Interviewer: The target is a polyketide cyclase from Pseudomonadota: MKTSQLTAKTLSAAALAAAMISSPALAQTAMTSDAARQLVEPFYSMLTQPGTKDVRAIAEKFLTPEWKSYSDDTNFKGREAFINQVMGFGKLIPDLKWEIREVMVAGDRVVVRSTFSGTPQGPMFGMPTNGKSFQAMAIDIHTLQNGKSVAVYHIEDWASALRQLSVK

The starting nanobody, numbered sequentially along its chain, is: QVQLVQSGGGLVQAGGSLRLSCAASVRLSSIFIMGWYRQAPGKQRELVADINIFGDTSYADSGKGRFTISRDNAKNTVYLQMNRLKPEDTAVYYCHADYVGGSMRQAWGQGTQVTVSS

Predicted structure:
């Protein structure tokens, strides 16, 4: 087919293309945002007051053994390192709260916009916190397979959080 | 701005041991998590072991039971003791730290080659 004929004004190719796309695309139902929210909720549950939960049990149920956490394109941490990181933040910020605000689905990806907040119980990374609390935004992009996360790309607005903690 | 200076590494026979060291330019109490990544040719850089500000440790399955991470706060240094080394442990090993510098930041050591001969 020539370029002007490929504009779908030509006879047989347009008819065949229409037939080929009618069934499989309509039979494939994308996961709803509500279903995706329920599916990823364990991730945010273990991030909320981690010292009050069995973080390992939650992580092992939701995250695959080969799960990878990316804070950039080239480096990853595994599930064990993530558990250690979460437990560490739970000790520093015992009231840590991680609330889902918005969930979007794109194929096997679930994008979560969340708010995280807390009141550090002492110096944070060598900085006095003065009993202040913070609230900041985070974004996670989960890749899900068979109801489990196989990877996440994540970013947290720590610049905003740390600035809030440094105000007198 | 945190600088990480690595030492150790080299060539060792399978079953042997090496100890890697990483000295930080700041007190370890200012670093939330410090640890070791490794990268074999054609692979992504994988976290091997880390230790957080509270002394809690974690290990990738590939080194669990053979590798031990520790720290000496007086020397601002983190160590990775690697025992019963296998040819599969051959990689460049990078010291890494998560720290604060206006935001959450990362620092990387220069890398050291570990080669395990069969």
């Amino acid at each position: 087919m020539k370029t002007s004929q490929l504009t779908a004004k030509t006879l047989s190719a347009a008819a065949l293309a229409a037939a080929m796309i009618s069934s499989p695309a309509l039979a494939q139902t994308a996961m709803t945002s509500d279903a995706a929210r329920q599916l990823v909720e364990p991730f945010y549950s273990m991030l909320t007051q981690p010292g009050t939960k069995d973080v390992r049990a939650i992580a092992e149920k939701f995250l695959t053994p080969e799960w990878k956490s990316y804070s950039d394109d080239t480096n990853f941490k595994g599930r064990e390192a993530f558990i250690n990181q979460v437990m560490g933040f739970g000790k520093l910020i015992p009231d840590l709260k991680w609330e889902i605000r918005e969930v979007m689905v794109a194929g096997d990806r679930v994008v979560v916009r969340s708010t995280f907040s807390g009141t550090p119980q002492g110096p944070m990374f060598g900085m006095p916190t003065n009993g202040k609390s913070f609230q900041a935004m985070a974004i996670d992009i989960h890749t899900l397979q068979n109801g489990k996360s196989v990877a996440v790309y994540h970013i947290e607005d720590w610049a905003s959080a740390l600035r809030q903690l440094s105000v007198k | 701005q945190v600088q990480l200076v690595q030492s150790g590494g080299g060539l060792v026979q399978a079953g042997g041991s090496l100890r890697l060291s990483c000295a930080a330019s700041v007190r370890l109490s200012s670093i939330f998590i410090m640890g070791w990544y490794r990268q074999a040719p054609g692979k992504q850089r994988e976290l091997v072991a880390d230790i957080n500000i509270f002394g809690d440790t974690s290990y990738a399955d590939s080194g669990k039971g053979r590798f031990t991470i520790s720290r000496d706060n007086a020397k601002n240094t983190v160590y990775l003791q690697m025992n019963r080394l296998k040819p599969e442990d051959t990689a460049v090993y990078y010291c890494h730290a998560d720290y604060v510098g206006g935001s959450m930041r990362q620092a990387w050591g220069q890398g050291t080659q570990v080669t395990v001969s069969s």

All structures and effects on binding discussed here are computed predictions that no experiment has checked.

What does S58F + Q106E, that is S58→F + Q106→E in the binder, do in the first round?

Designer: The pair is predicted to be deleterious. In CDR2, position 58 trades target N84 for E80, while E106 in CDR3 gains a salt bridge to target K77. However, binder L47 loses its backbone hydrogen bond with target F76, and binder S103 leaves target A159. Neither change can be blamed separately.

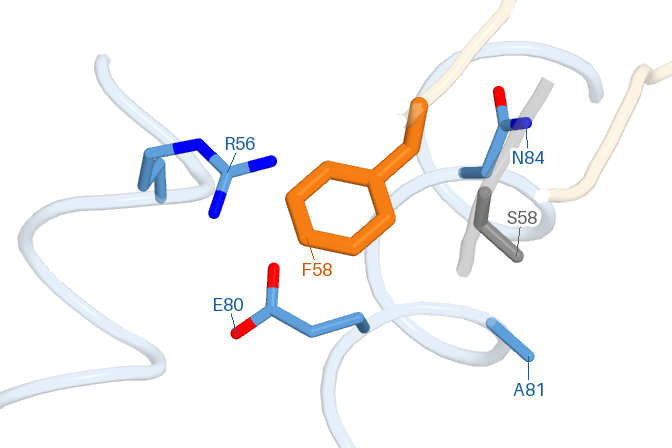
S58→F beside target R56, E80, A81 and N84, with the old side chain gray, the new one orange and the target blue. These views use one predicted model apiece and draw its polar contacts as dashes; the discussion ignores those that don't recur across predictions.

Interviewer: What about D50→M + D98→Q?

Designer: Strongly deleterious, by prediction. Binder D50 hydrogen-bonds to target N84, and binder D98 grazes target K77. With both carboxylates replaced, the nanobody has no reliable placement, so there are no new contacts to interpret.

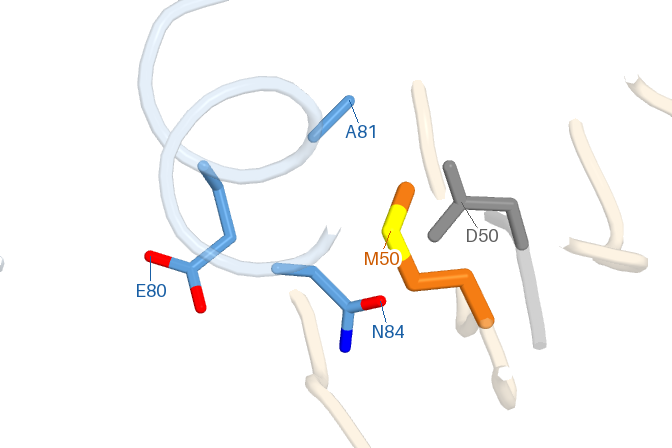
D50→M near target E80, A81 and N84.

Interviewer: And S30→M + S103→T?

Designer: That is predicted to be deleterious. The methionine in CDR1 reaches target F125, and position 103 moves from target A159 to I155. Meanwhile, the binder's framework residue Q44 loses target Y70 and F76, which may offset the gains.

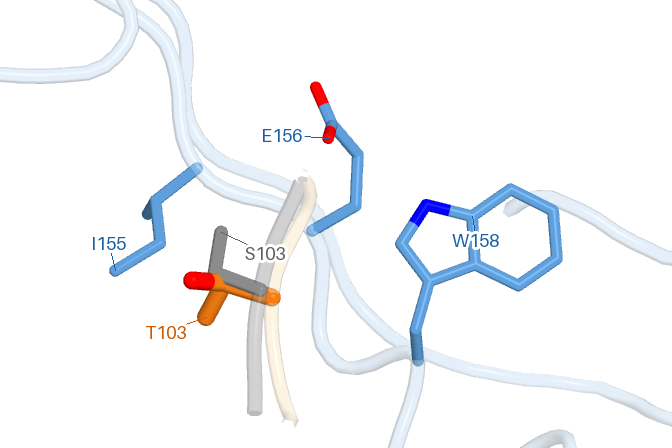
S103→T near target I155, E156 and W158, with the old binder overlaid on the new pose.

Interviewer: How does S58→N fare alone?

Designer: It is predicted to be strongly deleterious. Serine rests against target N84, whereas asparagine leaves the binding mode uncertain. The contacts don't explain why such a modest change costs so much.

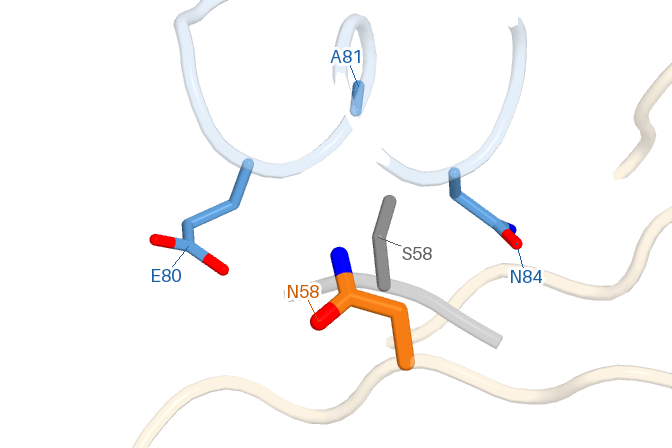
S58→N near target E80, A81 and N84.

Interviewer: What happens with F54→L in CDR2?

Designer: The predicted effect is deleterious. Phenylalanine covers target G88, K91 and L92, but leucine keeps only K91, and the pose shifts. The broad ring probably spans this stretch of helix better.

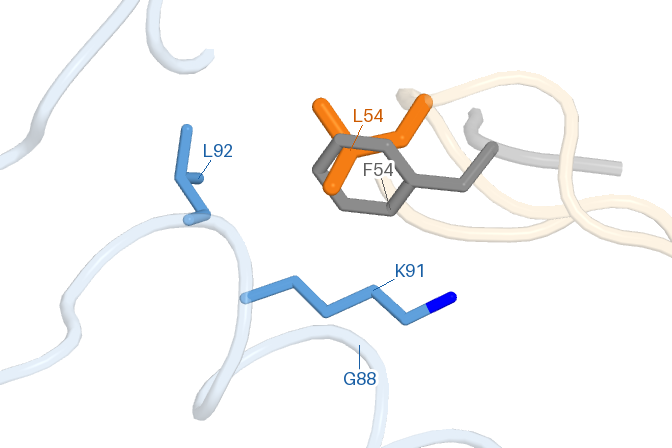
F54→L beside target G88, K91 and L92.

Interviewer: And F32→Y + S58→Q?

Designer: Together they are predicted to be strongly deleterious. Binder F32, in CDR1, starts against target G88, F89 and F125, and binder S58 against target N84. The variant yields no trustworthy pose to show which change matters.

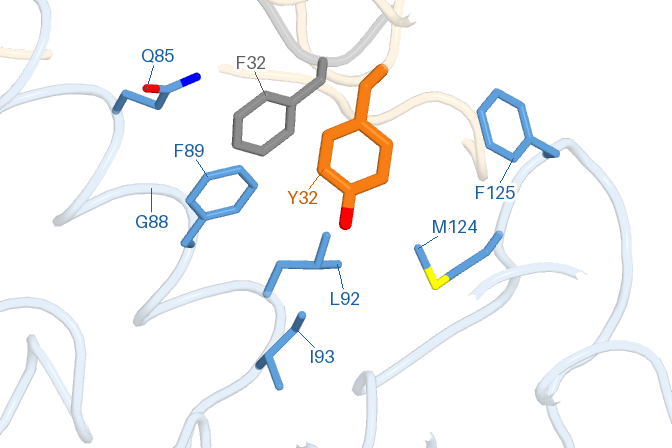
F32→Y among target Q85, G88, F89, L92 and F125.

Interviewer: What about F32→M + S58→K at the same positions?

Designer: Again the prediction is strongly deleterious, with no dependable placement. Losing the ring beside target F89 and F125 could be responsible, as could putting a long, charged side chain near target N84.

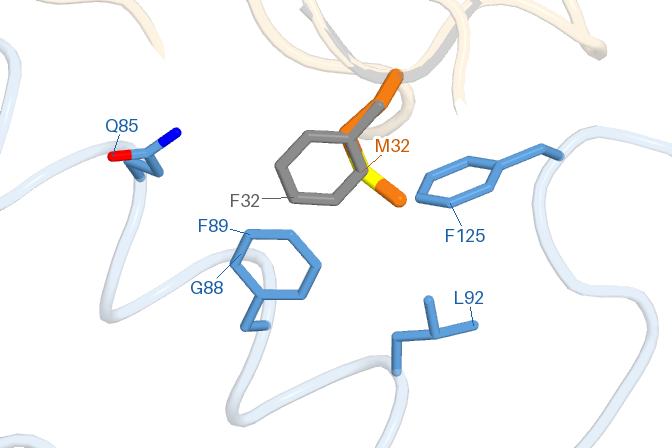
F32→M near target G88, F89 and F125, with the variant overlaid on the earlier pose.

Interviewer: What does I33→N + Q106→E do?

Designer: It is predicted to be beneficial, and replaces the starting design as the current lead. Binder I33 has no stable contact, whereas asparagine meets target Q85. Binder Q106 only brushes target S71; glutamate hydrogen-bonds to it, lies against target N75 and F76, and pairs its charge with target K77. The pose shifts, adding hydrogen bonds from binder S29 and Y37 to the target backbone at G126 and G78. E106 also appears in the first round's losing pair, so I can credit only the combination.

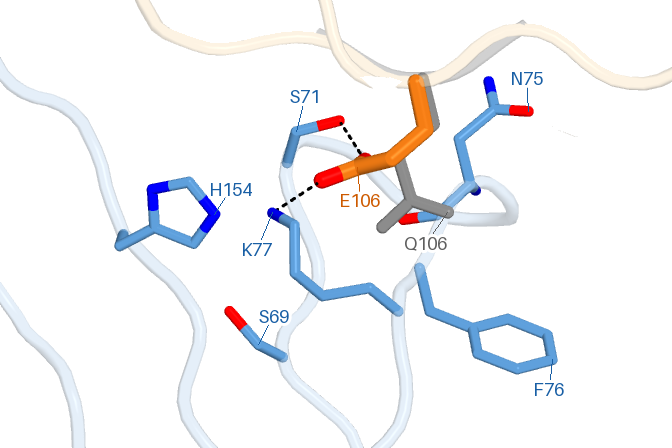
Q106→E near target S71, N75, F76 and K77, with the old binder overlaid on the new pose.

Interviewer: And I51→Y on that design?

Designer: Beneficial, according to the prediction, so it joins the current lead. Isoleucine skims target N84, and tyrosine has no lasting target contact, so the effect may be indirect. Binder F32 and I53 gain target L92, while binder N33, Y37 and N52 each lose an interaction. The contacts give no clear explanation.

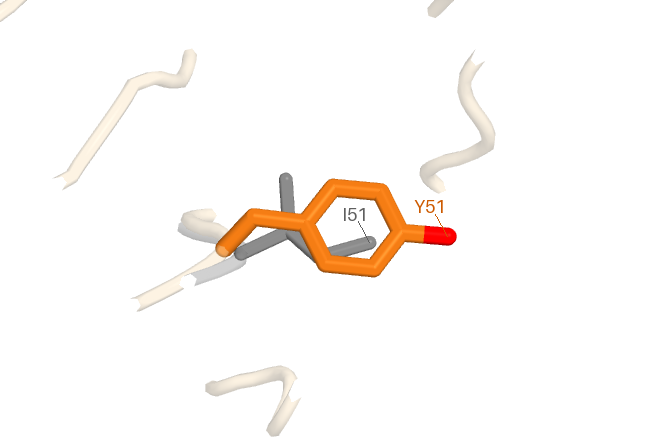
I51→Y, with the old binder overlaid on the new pose and no target residue close enough to draw.

Interviewer: How does S58→F do by itself here?

Designer: Now it is predicted to be beneficial, and it is carried forward. Serine has no consistent partner in this design, while the ring reaches target E80. Binder N33 and Y37 also recover target Q85 and G78. Both changes from the first round are now in the current lead, which suggests that their value depends on the surrounding residues and pose.

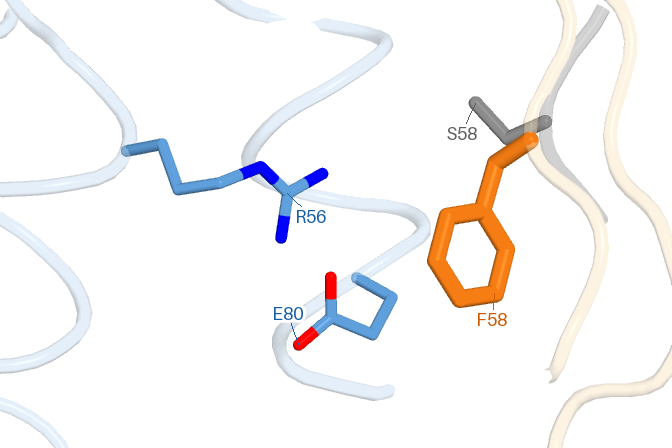
S58→F near target R56 and E80, with the old binder overlaid on the new pose.

Interviewer: What about F58→L + G102→M?

Designer: That round is predicted to be strongly deleterious. Leucine retains target E80 and adds N84. Binder G102 makes backbone hydrogen bonds with target W158 and A159, but methionine keeps only the latter, and binder M104 loses its backbone bond to target E156. CDR3 may need glycine's flexibility, although the changes aren't separated.

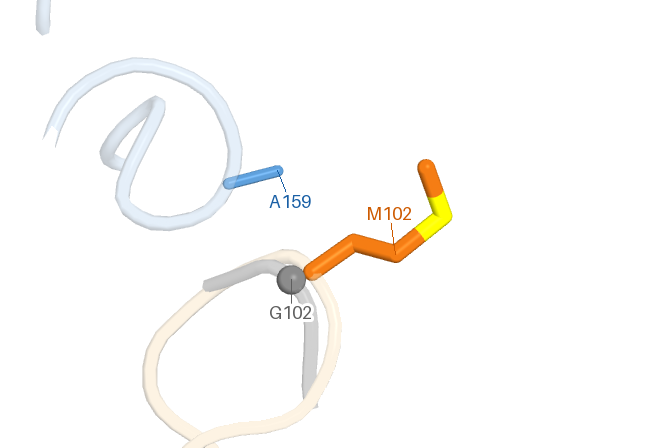
G102→M beside target A159.

Interviewer: And M104→N?

Designer: The prediction is strongly deleterious. Methionine nestles against target F89 and F125, whereas the shorter, polar asparagine merely grazes target D72 and N75. Binder G102 and S103 also lose hydrogen bonds to the target backbone, suggesting that the hydrophobic side chain anchors the loop.

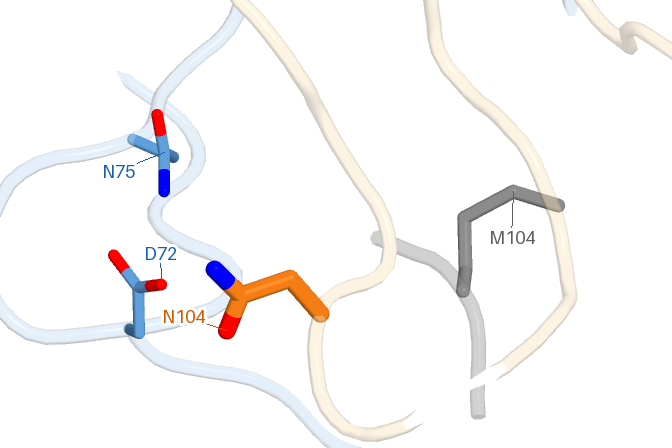
M104→N near target D72 and N75, with the old binder overlaid on the new pose.

Interviewer: What comes of F32→Y + V100→R?

Designer: They are predicted to be strongly deleterious, leaving no credible pose. Both original residues touch target F125, and binder V100 also meets target W158. A charge may be poorly tolerated among those rings, but arginine isn't examined alone.

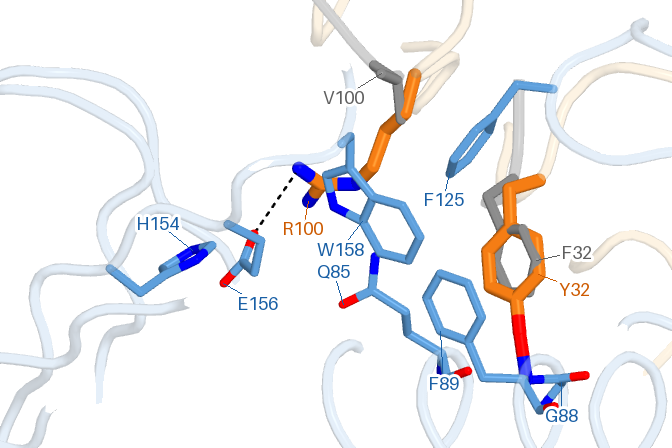
F32→Y + V100→R near target F89, F125, E156 and W158.

Interviewer: And F32→Y alone?

Designer: Its predicted effect is deleterious, though less so than with arginine alongside. Tyrosine keeps phenylalanine's contacts with target Q85, G88, F89 and F125, and adds hydrogen bonds to the target backbone. Those bonds may not repay the cost of stripping water from the hydroxyl.

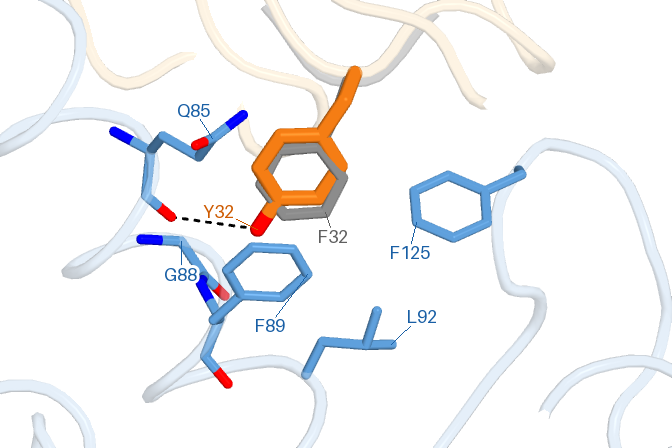
F32→Y among target Q85, G88, F89, L92 and F125.

Interviewer: What does N33→V do?

Designer: It is predicted to be strongly deleterious. Asparagine sits against target Q85, and with valine the binder cannot be placed reliably. Valine is branched and nonpolar like the original isoleucine, so a polar residue probably suits this spot better.

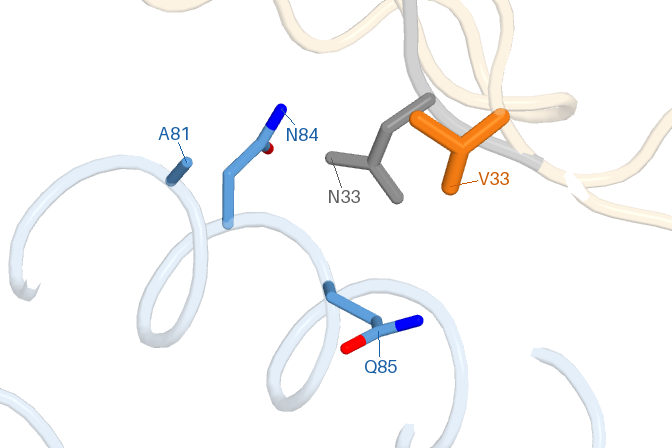
N33→V near target A81, N84 and Q85.

Interviewer: How about V100→F?

Designer: That is predicted to be neutral, so valine stays. Phenylalanine keeps target F125 and W158 and extends to A159 and L162. There seems to be room for a larger hydrophobic group, without any clear reward.

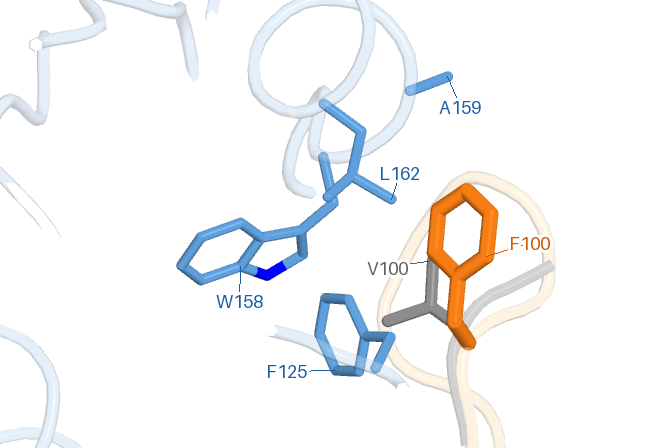
V100→F beside target F125, W158, A159 and L162.

Interviewer: And F58→Y?

Designer: Also neutral in the prediction, and the current lead keeps phenylalanine. Either ring leans on target E80, and the hydroxyl finds no new partner.

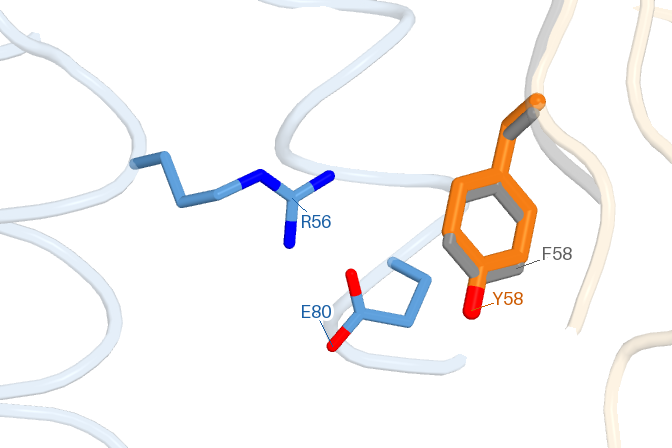
F58→Y near target R56 and E80.

Interviewer: What happens with D98→H?

Designer: It is predicted to be deleterious. Histidine preserves the hydrogen bond to target Q85, still touches target K77 and adds A81, but it lacks aspartate's salt bridge to that lysine. The negative charge probably matters.

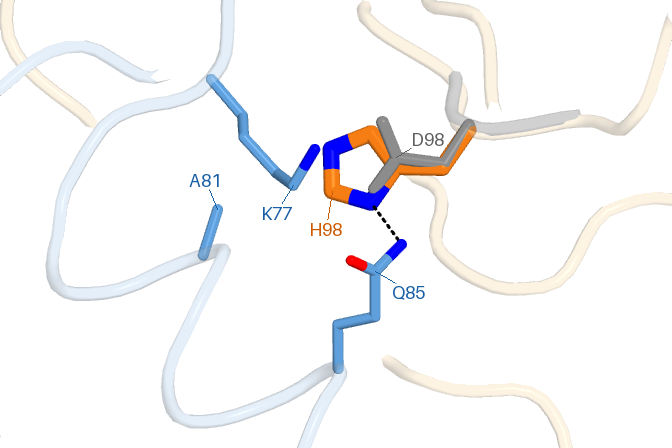
D98→H near target K77, A81 and Q85.

Interviewer: Which design is best overall?

Designer: The one carrying I33→N + I51→Y + S58→F + Q106→E. Together these are predicted to be strongly beneficial relative to the start, with a confidently modeled interface. Its sequence is: QVQLVQSGGGLVQAGGSLRLSCAASVRLSSIFNMGWYRQAPGKQRELVADYNIFGDTFYADSGKGRFTISRDNAKNTVYLQMNRLKPEDTAVYYCHADYVGGSMREAWGQGTQVTVSS

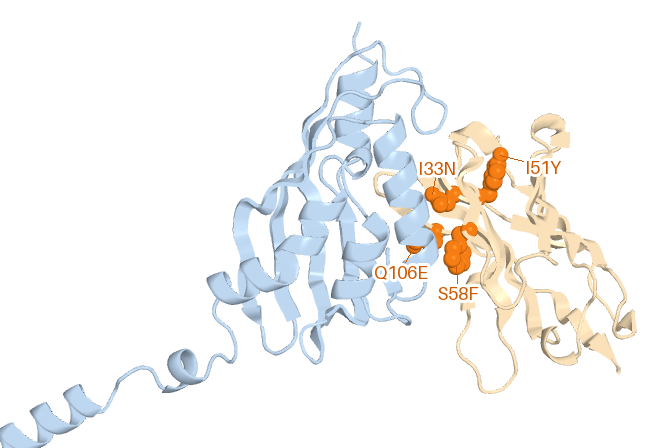
The whole final complex, with the target pale blue, the binder pale orange and the side chains that differ from the start as orange spheres.

Interviewer: So what does this target want from a binder?

Designer: The predictions favor hydrophobic side chains against the target's F89, F125 and W158: phenylalanine at binder position 32, methionine at 104, and valine or phenylalanine at 100. Along the target helix from E80 to L92, they favor aromatic rings at binder 54 and 58, with asparagine at 33. Acidic residues at binder 98 and 106 complement target K77, while binder G102 and S103 hydrogen-bond to the target backbone. Binder Y51 appears to help indirectly.

They argue against adding polarity at binder 32 or 104, shrinking the ring at 54 to leucine, putting valine at 33, or removing the charge at 98. Extra contacts alone do not guarantee better predicted binding, and a change that disappoints in one setting can help in another.